# An antibody Fv against an ABM domain-containing protein

The starting design is an antibody Fv that rests its third heavy-chain loop, CDR-H3, between the helices and strands of its target, an ABM domain-containing protein. Every structure and outcome described here is computed, and none has been confirmed by experiment.

Target: MTFANVGTLGVKPGHRDEVVAILTRRSTDLDGAGCLSYEVGVSDEHPDTVFVSELWVSAEAHQSSLQLASVQSAIKEAMPLLSGEMGGNRFEVVGSPLRN

Starting design: VH: QVQLVQSGAEVKKPGASVKVSCKASGYTFTDSYINWVRQAPGQGLEWMGWIDPEEGEPDYAQKVQGRVTMTADTSTSTAYMDLRSLRSDDTAVYYCARSAEWNLIIFINVWGQGTTVTVSS VL: DIVMTQTPLSLSVTPGQPASISCKSSQSLLYDEDFSFLYWYLQKPGQPPQLLIYEISVQKSGVPDRFSGSGSGTDFTLKISRVEAEDVGIYYCMQSLNGRLTFGQGTKVEIK

Structure prediction before any mutation:
Amino acid sequence: MTFANVGTLGVKPGHRDEVVAILTRRSTDLDGAGCLSYEVGVSDEHPDTVFVSELWVSAEAHQSSLQLASVQSAIKEAMPLLSGEMGGNRFEVVGSPLRN
Amino acid sequence: QVQLVQSGAEVKKPGASVKVSCKASGYTFTDSYINWVRQAPGQGLEWMGWIDPEEGEPDYAQKVQGRVTMTADTSTSTAYMDLRSLRSDDTAVYYCARSAEWNLIIFINVWGQGTTVTVSS
Amino acid sequence: DIVMTQTPLSLSVTPGQPASISCKSSQSLLYDEDFSFLYWYLQKPGQPPQLLIYEISVQKSGVPDRFSGSGSGTDFTLKISRVEAEDVGIYYCMQSLNGRLTFGQGTKVEIK
């Protein structure tokens, strides 16, 4: 079942662009790990927040991706830049008007 | 503003039960685990367990296993901790606390104000 | 459960002098050799605890630079380079390795 992980990461003031750069790094590892989409967003109304929207072929594929060196490297590099505020939801995708 | 607001102080006799409430606001209640941590007078912090409000599944510390029930009511964004068969050494301040989680990182980032429970004969 | 042992349990420090707090875990806190699940909290008098440091050494936003954390495996240290009056309180280490949280006994820091 397609799995979604949608959330927010609080960043330390002035570090949003750095976190975005880390999280938008090109990665061939995610394509092969069952990641269907990985979007990183910003909003002027939330200058210290990075938004993340992920789709995976399954929850198991997402959990397994945490063992990838590229994923662990991104987490290690971003972690010092985060404020400690985090939020979001994980959910099972039940359909889409744009795909089967 | 993320807030956890707890119910008021309780005075109980040994053998009674106490139920502490923790109302969450400022975030989506089902996004985070709610922990319960207590602190006896002059003592350190003791983790009692946590609950996932989305699934309603608690995990309890060994020391309180069998005497505690943790629940969550998603319609009111309120977590509850029910401690039964109270003893005098259950006298403590009881905190609810929200966990933050990002992939491999899990920690408590927001604390309630605490609820004093006094157990005396 | 993982036991967290802090030393000392109490510190009396002259203002402006350094302080050092040790935390030892009963088992390694490393996950897959890259991450450790160790955190430091401060409980100021009459307040709930507050996070100071996560992942061994990363300061939470707003924490003064005089606080630093270090360590690995089973041995961790919190240092305060110059203790100020506002630093008074009880410091706790905490681990979350197996999804079950445990705290050290606490270290009370006072100004003498």
């Amino acid at each position: 079942m397609t799995f979604a992980n949608v959330g927010t990461l609080g960043v330390k003031p002035g570090h949003r662009d750095e976190v975005v750069a880390i999280l938008t790094r090109r990665s061939t590892d995610l394509d092969g790990a069952g990641c269907l989409s990985y979007e990183v967003g910003v909003s002027d109304e939330h200058p210290d927040t990075v938004f993340v929207s992920e789709l995976w072929v399954s929850a198991e594929a997402h959990q397994s991706s945490l063992q990838l060196a590229s994923v662990q490297s991104a987490i290690k590099e971003a972690m010092p830049l985060l404020s400690g505020e985090m939020g979001g939801n994980r959910f099972e995708v039940v359909g889409s008007p744009l795909r089967n | 503003q993320v807030q956890l607001v707890q119910s008021g102080a309780e005075v109980k006799k040994p053998g009674a039960s106490v139920k502490v409430s923790c109302k969450a606001s400022g975030y989506t209640f089902t996004d985070s685990y709610i922990n319960w941590v207590r602190q006896a007078p002059g003592q350190g912090l003791e983790w009692m367990g946590w609950i996932d409000p989305e699934e309603g599944e608690p995990d309890y510390a060994q020391k309180v296993q069998g005497r505690v029930t943790m629940t969550a009511d998603t319609s009111t964004s309120t977590a509850y901790m029910d401690l039964r068969s109270l003893r005098s050494d259950d006298t403590a301040v009881y905190y609810c606390a929200r966990s933050a989680e990002w992939n491999l990182i899990i920690f408590i980032n927001v604390w309630g104000q605490g609820t004093t429970v006094t157990v005396s004969s | 459960d993982i036991v967290m042992t802090q030393t000392p349990l109490s510190l009396s420090v002259t203002p402006g002098q350094p302080a050092s707090i040790s935390c030892k875990s009963s088992q390694s806190l490393l996950y897959d050799e890259d991450f450790s699940f160790l955190y430091w909290y401060l409980q100021k008098p009459g307040q709930p605890p507050q996070l100071l440091i996560y992942e061994i050494s990363v300061q939470k936003s707003g924490v003064p630079d005089r606080f630093s954390g270090s360590g690995s495996g089973t041995d961790f240290t919190l240092k305060i380079s110059r203790v100020e009056a506002e630093d008074v309180g009880i410091y706790y280490c905490m681990q979350s390795l197996n999804g079950r949280l445990t705290f050290g006994q606490g270290t009370k820091v006072e100004i003498k």

Binder residues are marked HC (heavy chain) or LC (light chain), and numbering is sequential along each chain. HC Trp102 lies against target Leu9, Ile75, Leu82 and Met86, while HC Glu101 pairs with target Arg90. LC Phe35 covers the target's helical surface from Gln72 to Met79. Each variant is made from the best design so far, called the working design, and compared with it.

## 1. HC Asp31, Glu54 and Ser99

HC aspartate 31 changes to serine, glutamate 54 to glutamine and serine 99 to alanine. HC Asp31 rests on target Gly88 and Asn89, HC Glu54 grazes target Arg90, and HC Ser99 has no lasting contact. Carrying these substitutions, the binder is improved in predicted binding, and all three are kept.

HC Ser31 still touches target Gly88, while HC Gln54 and the HC Thr30 backbone hydrogen-bond to target Asn89. Neutral polar groups may suit this strand better than carboxylates, though no single substitution can be credited.

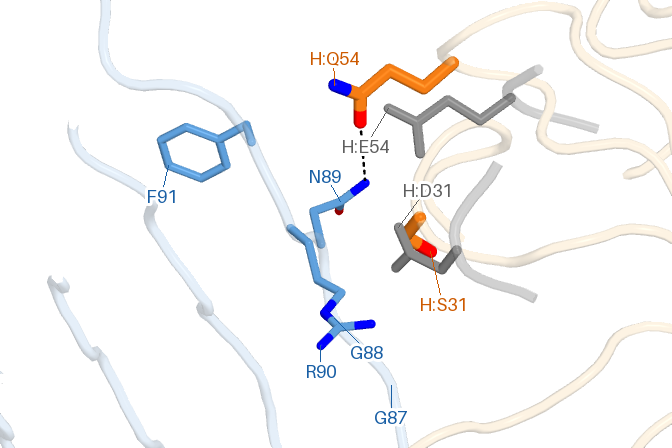
HC aspartate 31 to serine and glutamate 54 to glutamine beside target Gly88, Asn89 and Arg90, with old side chains gray, new ones orange and target residues blue. Only one of the repeated predictions is pictured each time, with dashes for its possible hydrogen bonds; some don't hold up in repeat predictions, and the text doesn't count them.

## 2. HC Gln54 and Trp102

HC glutamine 54 and tryptophan 102 both change to histidine. The glutamine bonds to target Asn89, and the tryptophan lies among target Leu9, Leu23, Ile75, Leu82 and Met86. Predicted binding is severely impaired, and the variant is discarded.

Its placement is too uncertain to read contacts from. A small, polar imidazole may replace the indole poorly in such hydrophobic surroundings, but either substitution could be responsible.

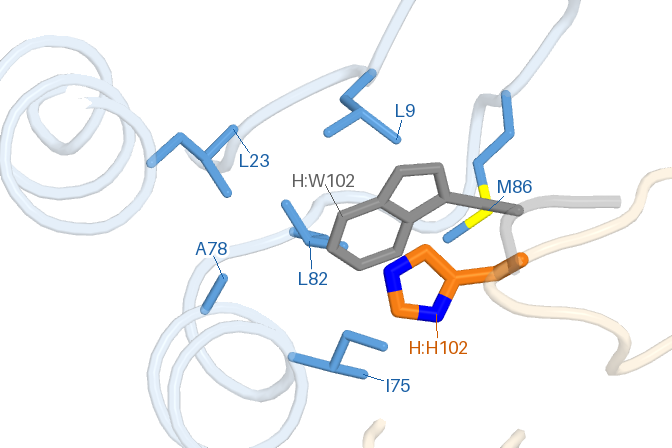
HC tryptophan 102 to histidine, overlaid on the earlier design's pose, among target Leu9, Ile75, Leu82 and Met86.

## 3. HC Phe107

HC phenylalanine 107, which covers target Gly84 and Met86, changes to threonine. The result is likely a poorer binder than the working design, so phenylalanine stays.

Threonine scarcely reaches either residue, suggesting that the ring's breadth matters. HC Asn109 gains a hydrogen bond to target Glu85, but HC Thr30 and Gln54 lose theirs to target Asn89.

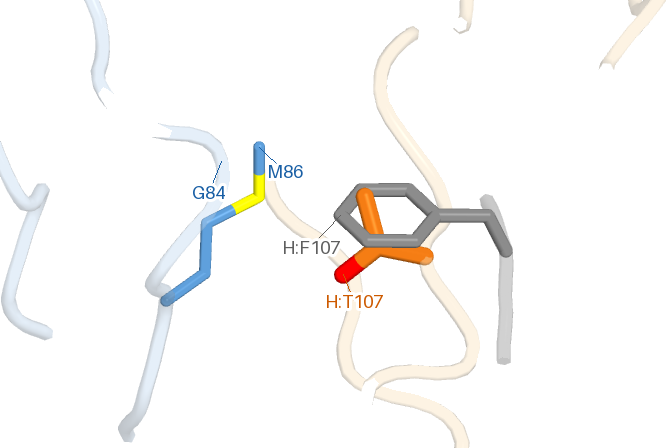
HC phenylalanine 107 to threonine beside target Gly84 and Met86.

## 4. HC Asn103 and Asn109

HC asparagine 103 changes to arginine and asparagine 109 to proline. The former bonds to target His62 and touches Leu66 and Ile75; the latter skims target Glu85 and Met86. Predicted binding goes down sharply, and neither is kept.

No reliable pose emerges. Arginine may crowd the helical surface, or proline may distort the loop.

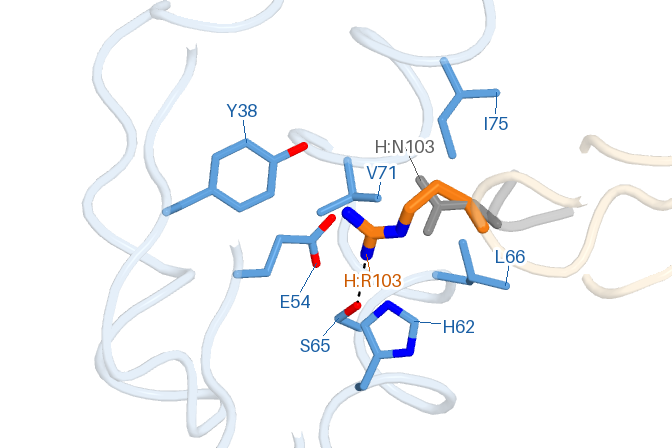
HC asparagine 103 to arginine near target His62, Leu66 and Ile75.

## 5. HC Ser32

HC serine 32, in faint contact with target Gly88, changes to histidine. With this substitution, recognition of the target is expected to improve, and histidine joins the working design.

HC His32 hydrogen-bonds to the target Met86 backbone, probably because it spans a gap that serine cannot. The HC Glu101 backbone also bonds there, and HC Trp102 reaches target Met79, while LC Phe35 leaves target Gln72.

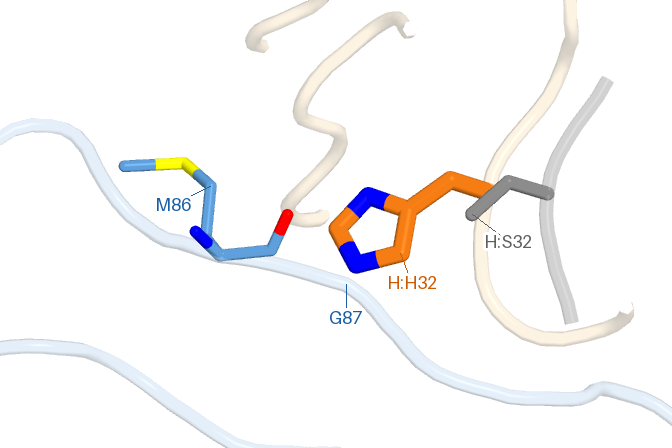
HC serine 32 to histidine beside target Met86 and Gly87.

## 6. LC Ser61

LC serine 61, which brushes target Lys12 and Ser83, changes to threonine. Carrying it, the binder is essentially unchanged in predicted binding, and serine stays.

Contact remains marginal, so the added methyl group apparently finds little to pack against.

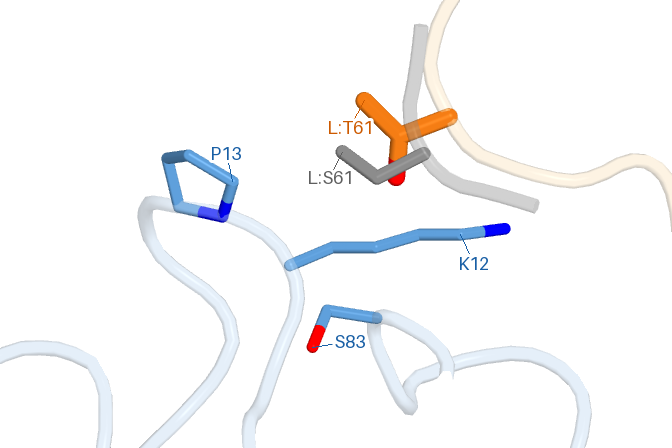
LC serine 61 to threonine near target Lys12, Pro13 and Ser83.

## 7. LC Asp32 and Asp34

LC aspartate 32 changes to asparagine and aspartate 34 to leucine. The first grazes target Gln72 and Lys76; the second forms a salt bridge with that lysine. Modelled binding is preserved, and the pair is not adopted.

LC Asn32 bonds to target Gln67 and touches Gln72, while LC Leu34 lies along target Gln72 and Lys76. These contacts may offset the lost salt bridge, or the bridge may contribute little.

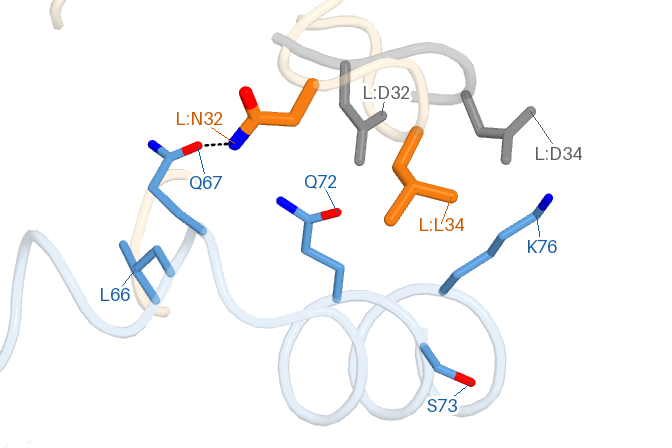
LC aspartate 32 to asparagine and aspartate 34 to leucine near target Gln67, Gln72 and Lys76.

## 8. HC Leu104 and LC Asp32

HC leucine 104 changes to phenylalanine and LC aspartate 32 to asparagine. The leucine rests on target Leu66, and the aspartate skims target Gln72 and Lys76. This is likely a better binder than the working design, and both substitutions carry forward.

HC Phe104 spans target Leu66 and Ile75, and LC Asn32 bonds to target Gln72. LC Tyr54 gains target Met86, while HC Trp102 loses target Leu23. Broader hydrophobic coverage is a plausible cause, since the asparagine brings no net gain in variant 7, but neither substitution is tested alone.

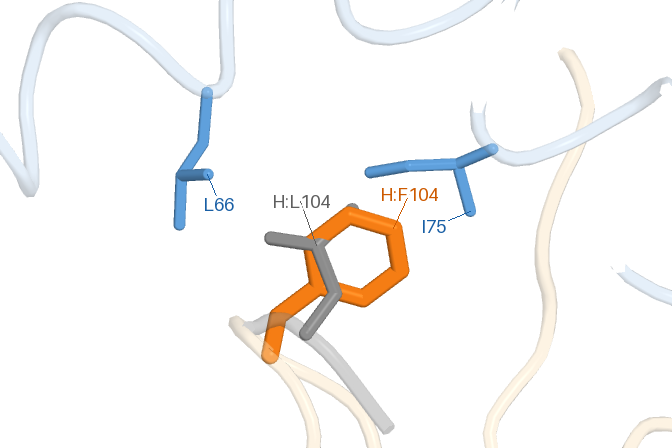
HC leucine 104 to phenylalanine beside target Leu66 and Ile75.

## 9. HC Ala100 and Glu101

HC alanine 100 changes to asparagine and glutamate 101 to lysine. The alanine touches target Met86; the glutamate shares a backbone hydrogen bond with that residue and a salt bridge with target Arg90. Predicted binding goes up, and both are kept.

HC Asn100 bonds to the backbone of target Gly84 and Met86, and HC Lys101 pairs backbone to backbone with target Gly88. HC Tyr33 and Asn103 gain bonds to target Arg90 and Asn5, respectively, while HC Trp102 leaves target Ile75, Met79 and Leu82. The new hydrogen bonding seems to outweigh placing a positive charge near target Arg90.

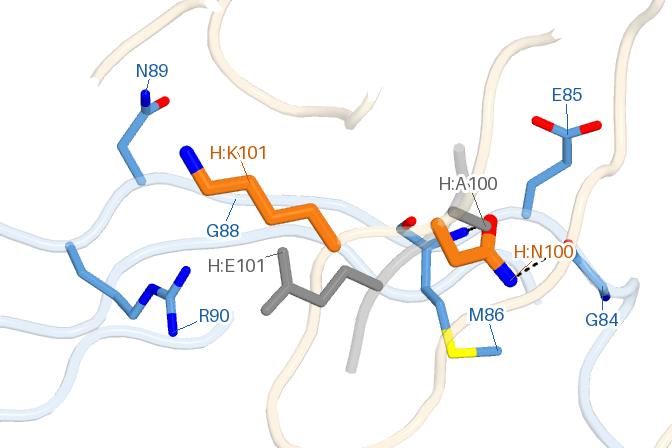
HC alanine 100 to asparagine and glutamate 101 to lysine along target Gly84, Met86, Gly88 and Arg90.

## 10. HC Arg98, LC Asn32 and LC Ser61

HC arginine 98 changes to tyrosine, LC asparagine 32 to histidine and LC serine 61 to glutamine. The old residues make, respectively, a salt bridge with target Glu85, a hydrogen bond to target Gln72 and a backbone bond with target Ser83. Recognition is expected to deteriorate greatly, and the working design stands.

Both LC positions keep their contacts, but HC Tyr98 hardly reaches target Glu85, and HC Asn100 loses its bond to target Met86. The missing salt bridge is the likeliest cause, although it is not isolated.

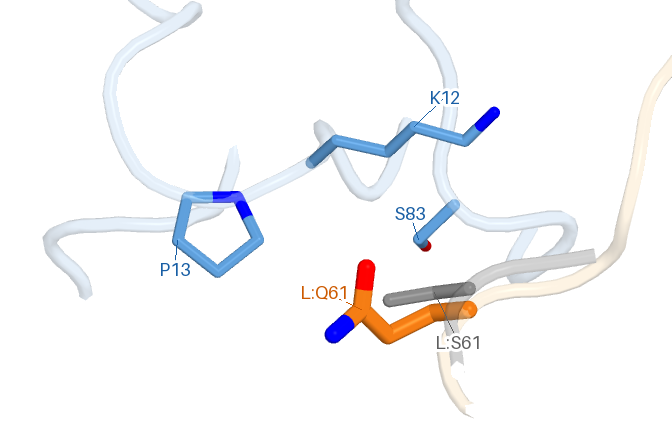
LC serine 61 to glutamine near target Lys12, Pro13 and Ser83.

## 11. HC Asn103

HC asparagine 103, which bonds to target Asn5 and His62 and touches Leu66, changes to proline. Carrying it, the binder is greatly impaired in predicted binding, so asparagine stays.

Proline lies against target Met86 instead. HC Lys101 and Trp102 find new contacts, but HC Asn100 and Lys101 lose their bonds to the backbone of target Gly84, Met86 and Gly88. Besides removing a polar side chain, proline probably reshapes the loop.

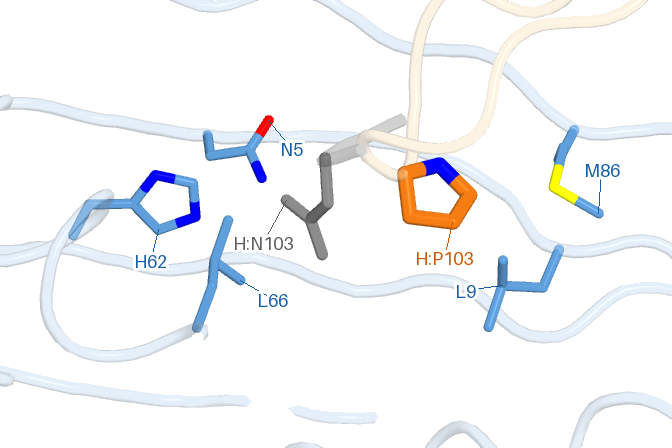
HC asparagine 103 to proline among target Asn5, His62, Leu66 and Met86.

## 12. LC Val58 and Arg100

LC valine 58 changes to asparagine and arginine 100 to proline. The valine touches target Met79 and Pro80; the arginine has no persistent contact. Computed binding is preserved, and neither is adopted.

LC Asn58 retains target Met79, and LC Pro100 stays off the interface, which may explain the tolerance.

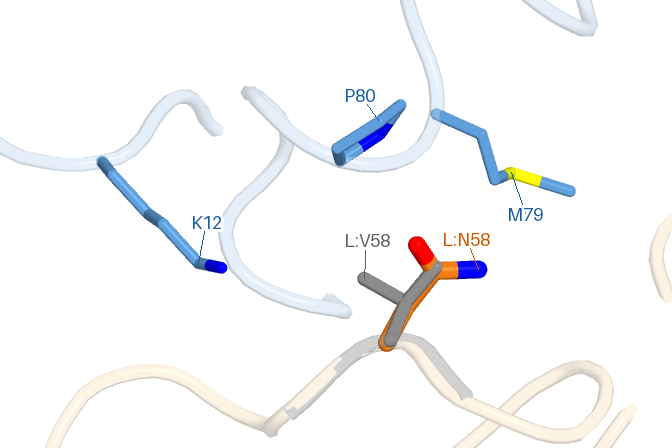
LC valine 58 to asparagine near target Met79 and Pro80.

## 13. HC Asn100 and Asn109

HC asparagine 100 changes to aspartate and asparagine 109 to proline. Both asparagines bond to the target backbone at Gly84, and the first also at Met86. Predicted binding goes down steeply, and the variant is dropped.

HC Asp100 merely touches target Met86, HC Pro109 disengages, and HC Thr30 and Ser31 lose their bonds to the strand. Neither new side chain can donate a hydrogen bond to a backbone carbonyl, a plausible reason for the loss.

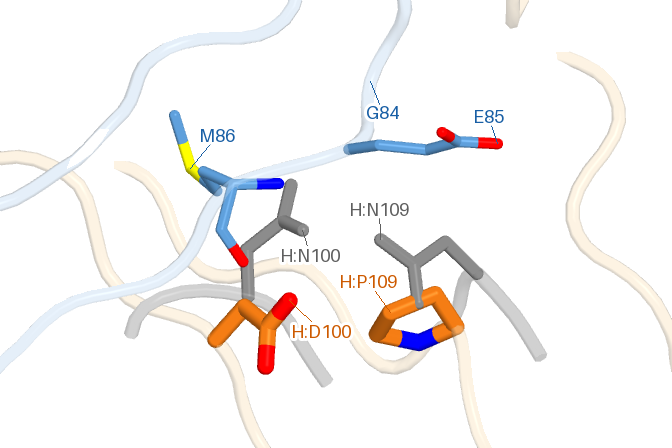
HC asparagine 100 to aspartate and asparagine 109 to proline beside target Gly84, Glu85 and Met86.

## 14. LC Asp34

LC aspartate 34, salt-bridged to target Lys76, changes to valine. Modelled binding stays about level, and aspartate remains.

Valine lies against target Gln72 and Lys76. LC Asn32 gains a bond to target Gln67, while HC Ile105 leaves target Met79. As with leucine in variant 7, nonpolar contact appears able to stand in for the charge pair.

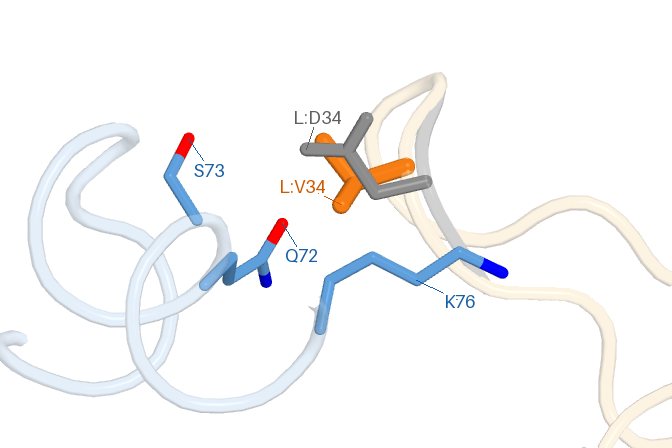
LC aspartate 34 to valine beside target Gln72, Ser73 and Lys76.

## 15. LC Ser36 and Val58

LC serine 36 changes to threonine and valine 58 to asparagine. Only the valine steadily touches the target, at Met79 and Pro80. Recognition is expected to continue largely unaltered, and neither is kept.

LC Asn58 holds both contacts and LC Thr36 adds none, while LC Phe35 slips from target Gln72 and Lys76. LC position 58 again seems not to require a hydrophobic side chain.

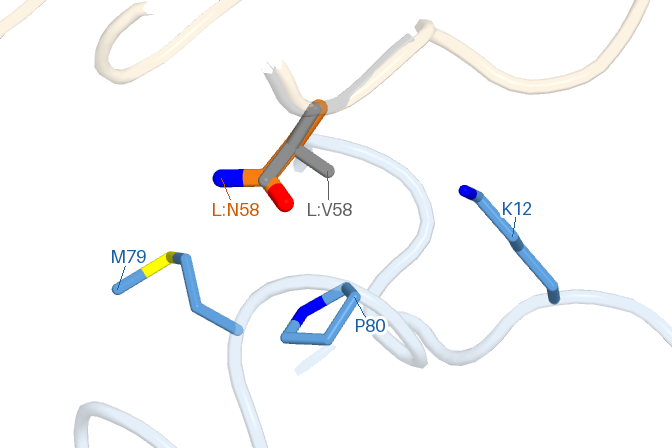
LC valine 58 to asparagine beside target Lys12, Met79 and Pro80.

## 16. HC Asn109, LC Ile56 and LC Lys60

HC asparagine 109 changes to proline, and LC isoleucine 56 and lysine 60 both to leucine. The asparagine bonds to the target Gly84 backbone, the isoleucine has no stable contact, and the lysine grazes target Ser83 and Glu85. Carrying these, the binder is impaired in predicted binding, and none is adopted.

HC Pro109 loses the backbone bond, and the leucines contribute little contact. Packing also thins at HC Ile105, LC Phe35 and LC Tyr54. Every variant containing this proline fares worse, which casts suspicion on it, though it never appears alone.

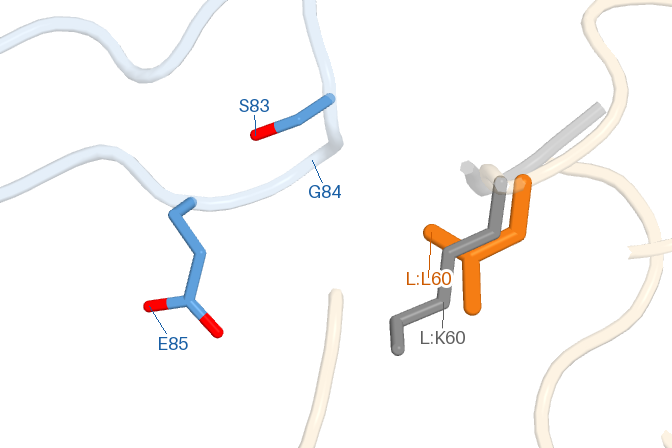
LC lysine 60 to leucine near target Ser83, Gly84 and Glu85.

## The final design and what the target favors

Variant 9 is the best overall and is predicted to bind far better than the starting design. It carries the new residues HC Ser31, His32, Gln54, Ala99, Asn100, Lys101 and Phe104, together with LC Asn32.

Final design: VH: QVQLVQSGAEVKKPGASVKVSCKASGYTFTSHYINWVRQAPGQGLEWMGWIDPQEGEPDYAQKVQGRVTMTADTSTSTAYMDLRSLRSDDTAVYYCARANKWNFIIFINVWGQGTTVTVSS VL: DIVMTQTPLSLSVTPGQPASISCKSSQSLLYNEDFSFLYWYLQKPGQPPQLLIYEISVQKSGVPDRFSGSGSGTDFTLKISRVEAEDVGIYYCMQSLNGRLTFGQGTKVEIK

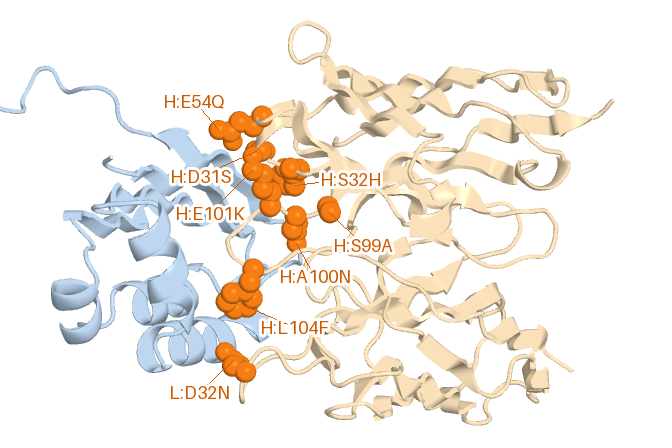
The final complex, with the target pale blue, the binder pale orange and side chains that differ from the start as orange spheres.

The predictions favor a binder that hydrogen-bonds along the target from Gly84 to Arg90, largely to its backbone. Histidine at HC 32, glutamine at HC 54 and asparagine at HC 100 and 109 suit this stretch, with HC Arg98 answering the charge of target Glu85.

They also favor aromatic bulk alongside: HC Trp102 against target Leu9, Val52 and Met86, HC Phe104 across target Leu66 and Ile75, and HC Phe107 over target Gly84. Among these rings, HC Asn103 supplies polar links to target Asn5 and His62. LC positions 34 and 58 tolerate the polar and nonpolar residues tried.

The clearest things to avoid are proline at HC 103 and shrinking HC 107 to threonine. Combined substitutions also argue, less directly, against tyrosine at HC 98, aspartate at HC 100, histidine at HC 102, arginine at HC 103 and proline at HC 109. Salt bridges need individual judgment: those from LC 34 to target Lys76 and from HC 101 to target Arg90 appear expendable in the predictions when other contacts take their place.